Mutating a nanobody against a tail assembly chaperone

A glutamine on a helix of the target, a tail assembly chaperone, lies at the heart of this site, surrounded by tyrosines and leucines from the starting nanobody. Every structure and outcome here reflects how a predictive model sees the interface, and none comes from a laboratory measurement.

Target sequence: MEIELNINGEIKKFTRTKPLSLADTLLALELQLKQQKRAEKESETAKDLKDNLSDICEFLSKFFDNQFSLKEAYEGLDPKSIATVNRFVEQALGGEDENL

Starting nanobody: EVQLVESGGGVVQPGGSLRLSCAASGFTLSSIAMYWYRQAAGIERELIASIFPAGITIYVDSVKGRFTISRDNSENTMYLQMNSLRAEDTGLYYCAALLSPGEDDGTFLPKLYWGQGTLVTVSS

Here is the predicted structure of the unmutated complex.
Amino acid sequence: MEIELNINGEIKKFTRTKPLSLADTLLALELQLKQQKRAEKESETAKDLKDNLSDICEFLSKFFDNQFSLKEAYEGLDPKSIATVNRFVEQALGGEDENL
Amino acid sequence: EVQLVESGGGVVQPGGSLRLSCAASGFTLSSIAMYWYRQAAGIERELIASIFPAGITIYVDSVKGRFTISRDNSENTMYLQMNSLRAEDTGLYYCAALLSPGEDDGTFLPKLYWGQGTLVTVSS
Repeated sequence: MEIELNINGEIKKFTRTKPLSLADTLLALELQLKQQKRAEKESETAKDLKDNLSDICEFLSKFFDNQFSLKEAYEGLDPKSIATVNRFVEQALGGEDENL
Repeated sequence: EVQLVESGGGVVQPGGSLRLSCAASGFTLSSIAMYWYRQAAGIERELIASIFPAGITIYVDSVKGRFTISRDNSENTMYLQMNSLRAEDTGLYYCAALLSPGEDDGTFLPKLYWGQGTLVTVSS
């Protein structure tokens, strides 16, 4: 599993090589519980949007074994790459690991 | 199109049982978090049970030991088995799915998608 971040104007690639474990499942569960609670609201605020993005970046940093910080993820992640992070969350929750 | 259709609600006496079904289409429910909520008259919807792809289940205290959430991946259907029903369990029961909209729609964040609800009435 790989992700690219723009860090200080340079595109850097980070790789996760270890197999998925229950620790990853817990990490994804924690994210999903926050997202579910926030999604119960009738309307989103700017703070809700920022908090959701921050939670995704925190998951990503921890999922990649802290090779980069939450701040580096938040500032360096291409918005189109959020779909890739969502696939990591699905896989960590025990979803399809080959359904790219 | 994402659709969730609840069924199995009805009128039951206290101490009775019901099994609710939530048939899903437009996505594979086994790959995402799925939820049961209920709404009593005059109250906000409340989360009562969750099921996750790894088979992890979470319940609120008021239903723990009485309700069981499950799914059948071959039928793309989630269930709620409700036993030892009480008058306070009366309400509309909704299934919900936490789904990401996809990269092209400009919102990158998961949303709850809801069914229409099925009514459960517990009365003597």

Numbering is sequential along each chain and follows no antibody scheme. The central glutamine is target Q36, met by binder Y35, Y37, L98 and L112. Mutations are always in the binder, and each mutant is compared with the parent, the best design so far.

1. Problem: I58 in CDR2 has no lasting contact with the target. What does I58L do? Solution: Predicted affinity is about the same, and the parent stays. Leucine packs against target L33, but binder L98 loses target Q32, so the changes may cancel.

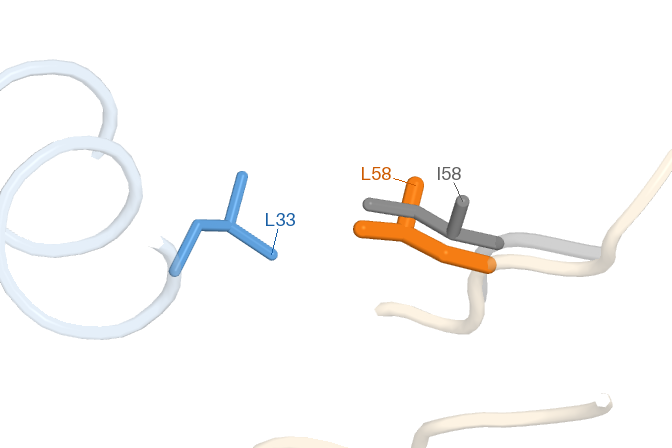
I58L is shown beside target L33, with the old side chain gray, the new one orange and the target's residues blue. Only one of the repeated predictions is pictured each time, with dashes for its possible hydrogen bonds; the text counts only contacts that most of the models share.

2. Problem: In CDR2, P53 rests on target L93 and G94 while I58 makes no steady contact; in CDR3, S100 hydrogen-bonds to target N86. How does P53S/I58L/S100Q fare? Solution: It outperforms the parent in silico and replaces it. Q100 hydrogen-bonds to target Q35 while packing against N86. S53 grazes target E90, L93 and G95, and L58 grazes target L33. Binder L109 gains target E44, binder P110 gains target N52, and binder E103 nears the like-charged target E90. Glutamine's longer reach may help, but its effect is not isolated.

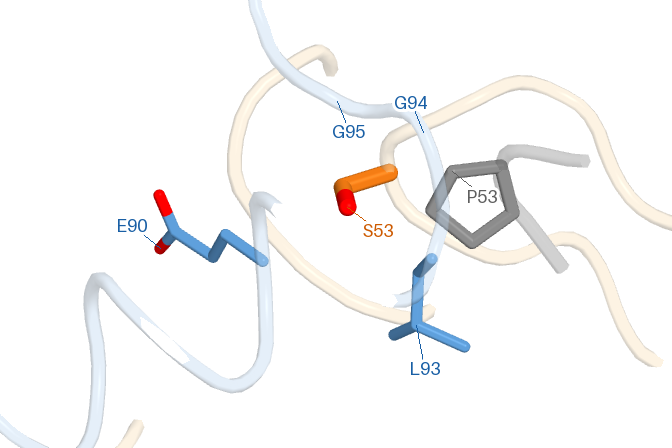
P53S is shown with target E90, L93, G94 and G95.

3. Problem: In CDR3, L109 lies against target E44, D48, L49 and N52, and L112 against target A39 and E40. What follows from L109H/L112D? Solution: Predicted binding is far weaker, and the parent is kept. The mutant cannot be placed with confidence, so its contacts are unknown. Losing leucine packing at either position could be responsible.

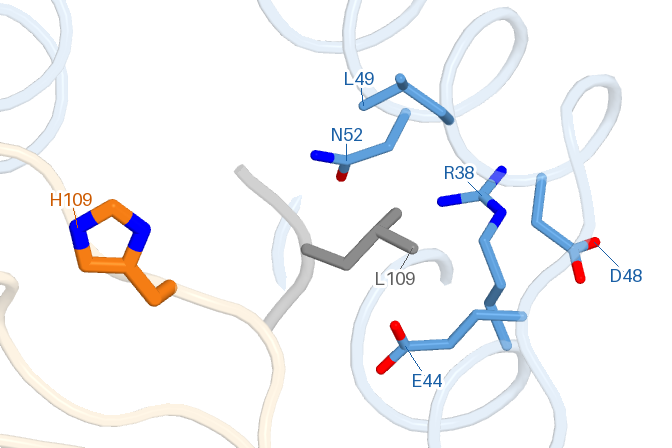
L109H is laid onto the parent's pose beside target R38, E44, D48, L49 and N52.

4. Problem: L58 in CDR2 brushes target L33, and L98 in CDR3 packs against target Q35 and Q36. What is the effect of L58F/L98F? Solution: The mutant is far inferior by the score and is dropped. F98 adds target A39, but F58 holds no contact. Binder L109 loses target E44, binder P110 loses target N52, and binder E103 leaves target E90. Either ring may be too bulky.

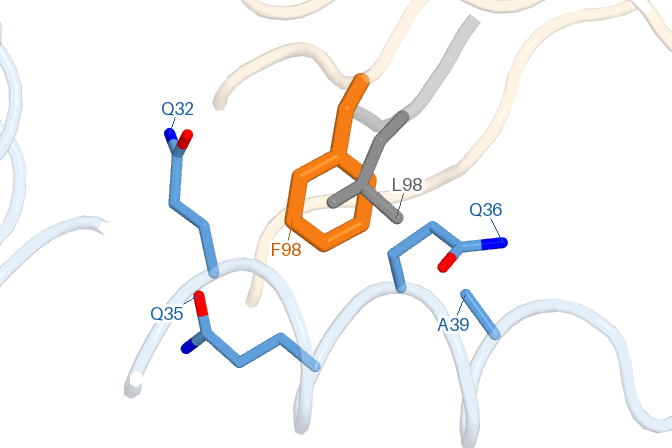
L98F is shown with target Q32, Q35, Q36 and A39.

5. Problem: F52 in CDR2 sits on target L29 and L33. How does F52I compare? Solution: Predicted binding is essentially unchanged, so F52 stays. Isoleucine packs against target L93 instead, while binder P110 loses target N52 and binder E103 leaves target E90. One hydrophobic contact seems able to stand in for another here.

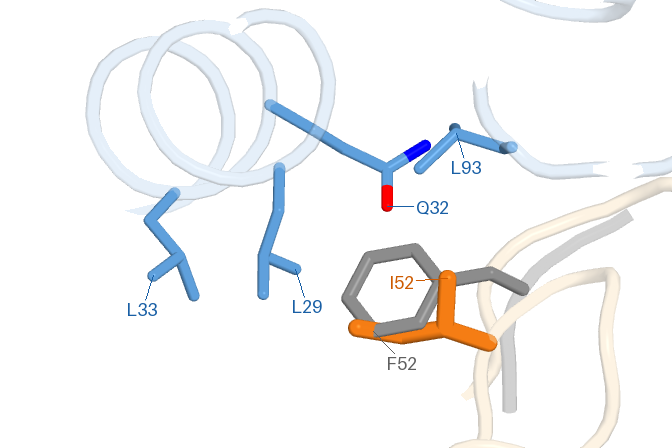
F52I is shown with target L29, Q32, L33 and L93.

6. Problem: Binder Y35, in CDR1, packs against target Q36. What happens with Y35Q? Solution: The mutant is expected to be a much weaker binder and is set aside. No reliable pose emerges. The flat ring probably gives target Q36 a surface that a flexible, polar side chain cannot supply.

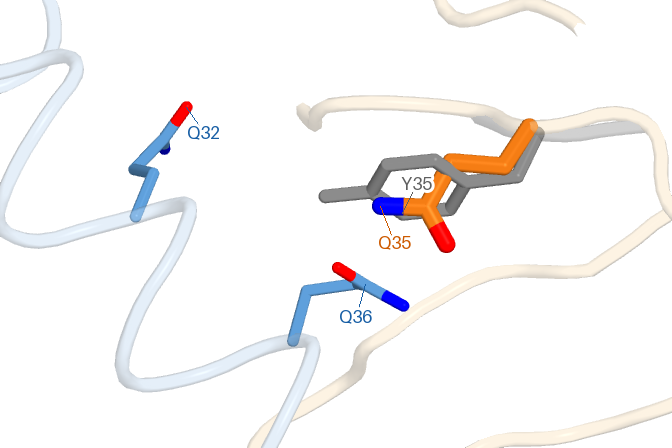
Y35Q is laid onto the parent's pose beside target Q32 and Q36.

7. Problem: S31 in CDR1 grazes target E90. In CDR3, P101 grazes target N52, I82 and N86, while F108 packs against target L49, P79 and I82 and makes a backbone hydrogen bond to N52. What does S31M/P101V/F108P do? Solution: Predicted affinity is lower, and the parent stands. M31 still only grazes target E90, and V101 has no steady partner. P108 keeps the backbone bond and touches target L49 and L53. Binder P110 and E103 again part from target N52 and E90, respectively. Moving a proline may reshape CDR3, though no single mutation can be blamed.

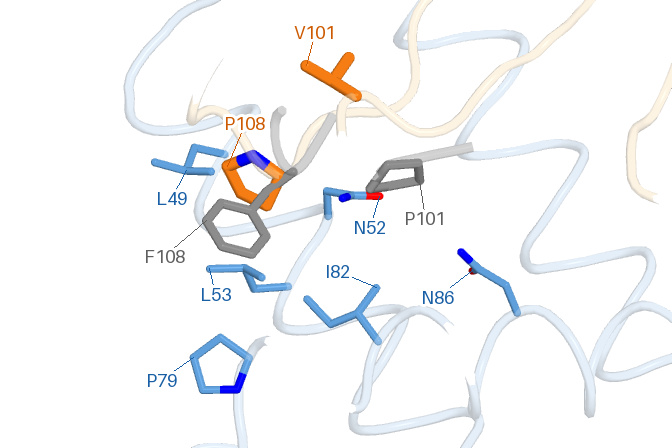
F108P and P101V are shown with target L49, N52, L53, P79, I82 and N86.

8. Problem: K111 in CDR3 lightly touches target A39. How does K111R fare? Solution: Predicted affinity is higher, and this mutant becomes the parent. Arginine forms a salt bridge with E44 in a target loop, plausibly because its long side chain and broad charged tip reach the acid more readily. Binder P110 loses target N52, and binder E103 moves away from target E90.

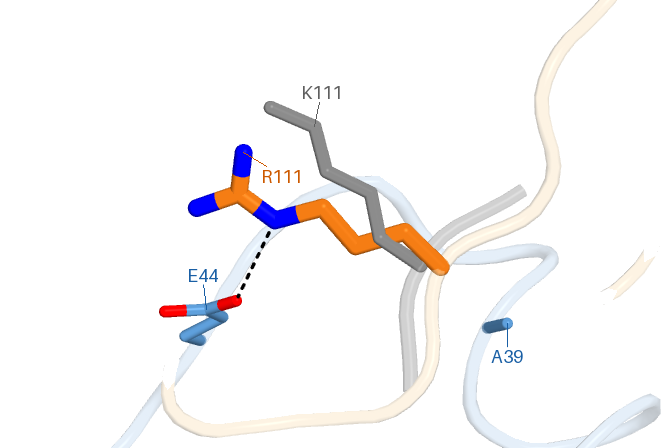
K111R is shown with target A39 and E44.

9. Problem: In CDR3, P101 now has no steady contact, while L109 packs against target E44, D48, L49 and N52. What comes of P101S/L109T? Solution: It underperforms by a wide margin in silico and is discarded. S101 finds no partner, and T109 offers only a hydrogen bond to target N52. Binder Q100 loses target Q35 and N86, although binder F108 gains target L53 and I82. Threonine may be too short to replace leucine, or the loop may loosen without proline.

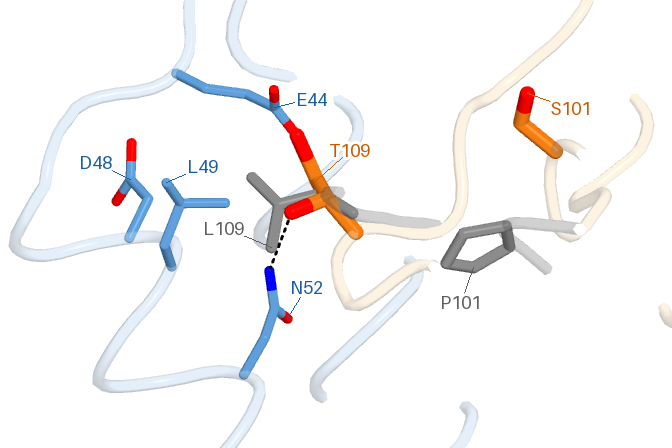
L109T and P101S are shown with target E44, D48, L49 and N52.

10. Problem: S53 in CDR2 skims target E90 and L93, and P101 in CDR3 has no lasting contact. What does S53K/P101Q bring? Solution: Predicted binding is much weaker, so the parent remains. K53 touches target G94 and forms a salt bridge with target E98, while Q101 stays unpartnered. The pose shifts, binder Q100 loses target Q35 and N86, and binder L109 loses target D48. The new bridge apparently cannot repay these losses, which either mutation might cause.

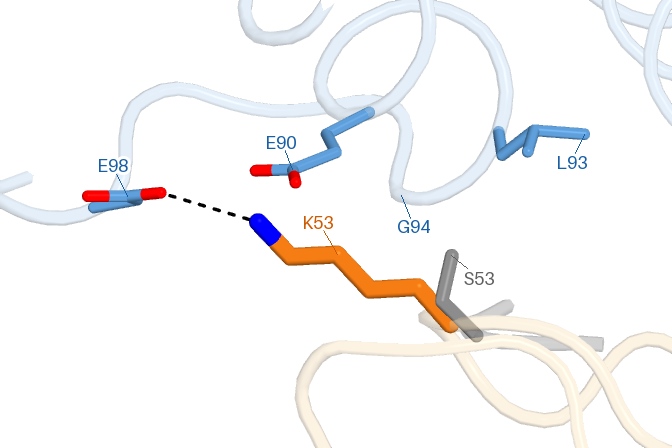
S53K is shown with target E90, L93, G94 and E98.

11. Problem: L58 in CDR2 just reaches target L33. What is the result of L58W? Solution: The mutant is inferior by the score, and leucine is retained. Tryptophan makes no steady contact, although binder F108 gains target I82 and a backbone hydrogen bond to target N52. The large ring may fit poorly, but the contacts do not clearly explain the decline.

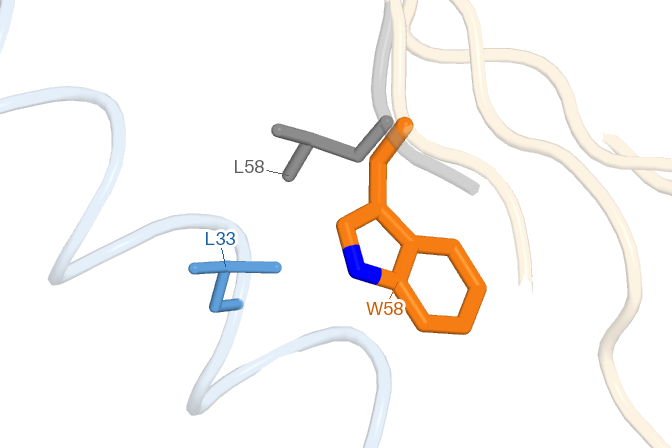
L58W is shown with target L33.

12. Problem: L112 in CDR3 rests on target A39 and E40. How does L112V compare? Solution: Predicted affinity is far lower, and the parent is kept. The model finds no trustworthy placement. Valine is hydrophobic but shorter and branched nearer the backbone, so leucine's reach and shape probably matter, which would also fit the mutant carrying L112D.

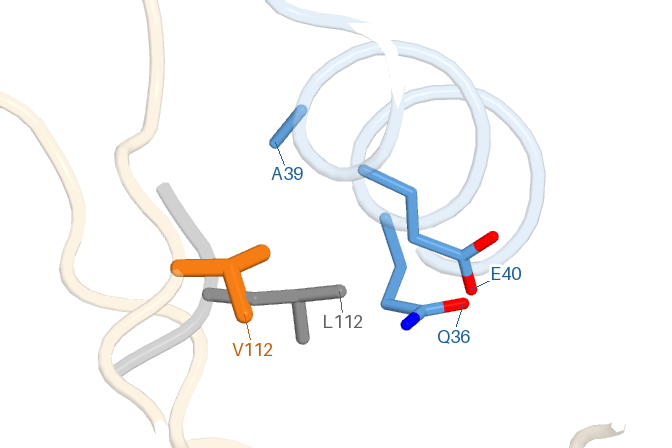
L112V is laid onto the parent's pose beside target Q36, A39 and E40.

13. Problem: L58 in CDR2 still brushes target L33. What does L58Y do? Solution: This mutant is expected to be a far weaker binder and is not kept. Tyrosine has no stable contact, and binder Q100 loses its hydrogen bond to target Q35, though binder A54 gains target G94 and binder F108 gains target I82. None of the three aromatic residues tried here engages the target, suggesting that rings suit this position poorly.

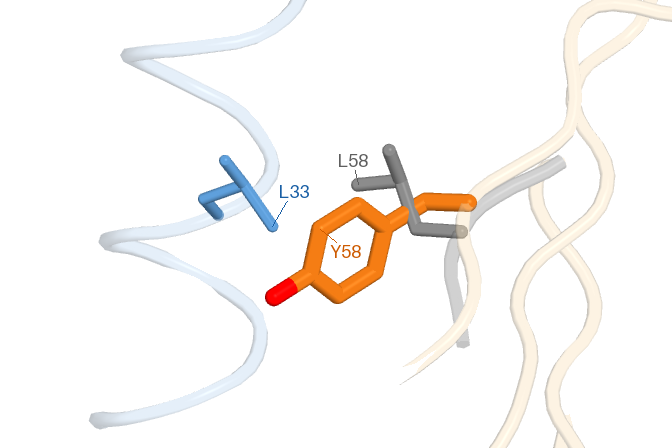
L58Y is shown with target L33.

14. Problem: Neither I32 in CDR1 nor G102 in CDR3 touches the target steadily. What follows from I32A/G102T? Solution: The mutant is about level by the score, and the parent stays. Neither new residue engages the target, which may explain the tolerance. Binder A54 gains a contact with target G94.

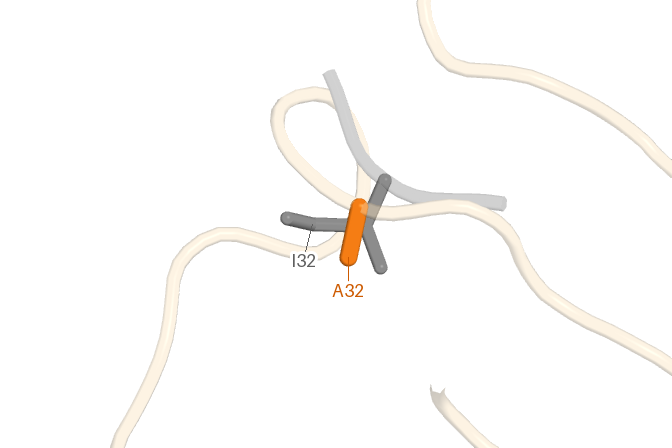
I32A is shown with no target residue near enough to draw.

15. Problem: A54 in CDR2 shares a backbone-to-backbone hydrogen bond with target L93, and F108 in CDR3 now only grazes target L49 and N52. How does A54G/F108L fare? Solution: Predicted binding is stronger, making this the new parent. L108 packs against target L49 and makes a backbone hydrogen bond to target N52. G54 trades its bond for light contact with target L93, G94 and G95, while binder S53 settles onto L93. Leucine may fit more snugly, or glycine may let CDR2 relax; the two effects are not separated.

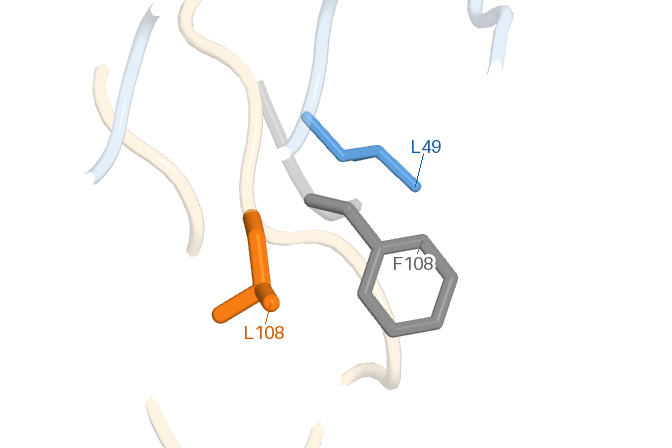
F108L is shown with target L49.

16. Problem: P110 in CDR3 lies against target Q35 and N52. What is the effect of P110L? Solution: It underperforms severely in silico, and proline stays. The mutant's pose is too uncertain to read. Proline's compact, rigid ring probably fits this spot and holds the neighboring leucines in place.

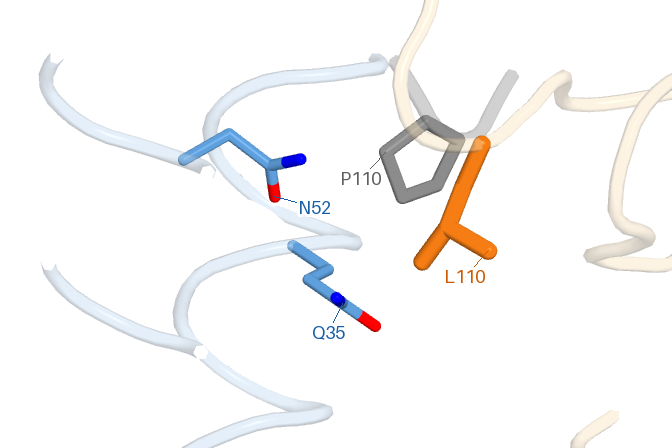
P110L is laid onto the parent's pose beside target Q35 and N52.

The best design is mutant 15, which carries P53S/A54G/I58L/S100Q/F108L/K111R. It is far superior to the starting nanobody by the score, and its interface is predicted with moderate confidence.

Final sequence: EVQLVESGGGVVQPGGSLRLSCAASGFTLSSIAMYWYRQAAGIERELIASIFSGGITLYVDSVKGRFTISRDNSENTMYLQMNSLRAEDTGLYYCAALLQPGEDDGTLLPRLYWGQGTLVTVSS

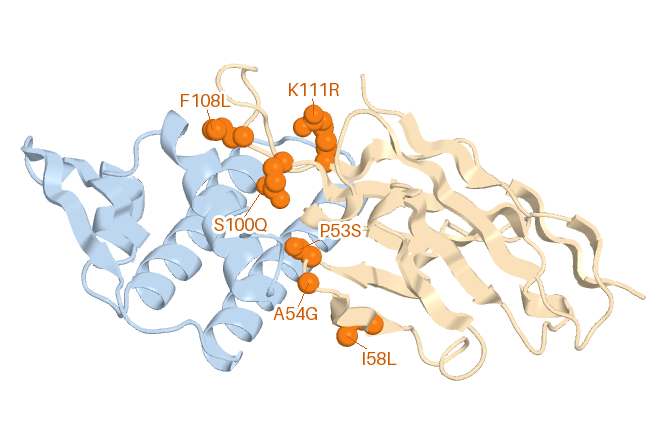
The final complex is shown with the target pale blue, the binder pale orange and the side chains that differ from the start as orange spheres.

The predictions favor a binder that covers the target's helical stretch from L29 to E40. Binder Y35 supplies a ring against target Q36, and binder L112 supplies a full-length aliphatic side chain against target A39 and E40. Framework Y37 hydrogen-bonds to target Q36 and E40, and binder L98 packs against target Q35 and Q36, though neither is tested alone. Binder position 52 accepts either phenylalanine or isoleucine.

In CDR3, the predictions favor proline at 110 and arginine at 111, although the salt bridge to target E44 is not among the final model's main contacts. Mutants with several changes give less direct support to glutamine at 100, spanning target Q35 and N86, to leucines at 108 and 109 against target L49, and to small residues at CDR2 positions 53 and 54. The predictions argue against aromatic residues at binder position 58, losing the ring at 35, shortening L112 or replacing P110, and against gaining a polar contact at the cost of established CDR3 packing.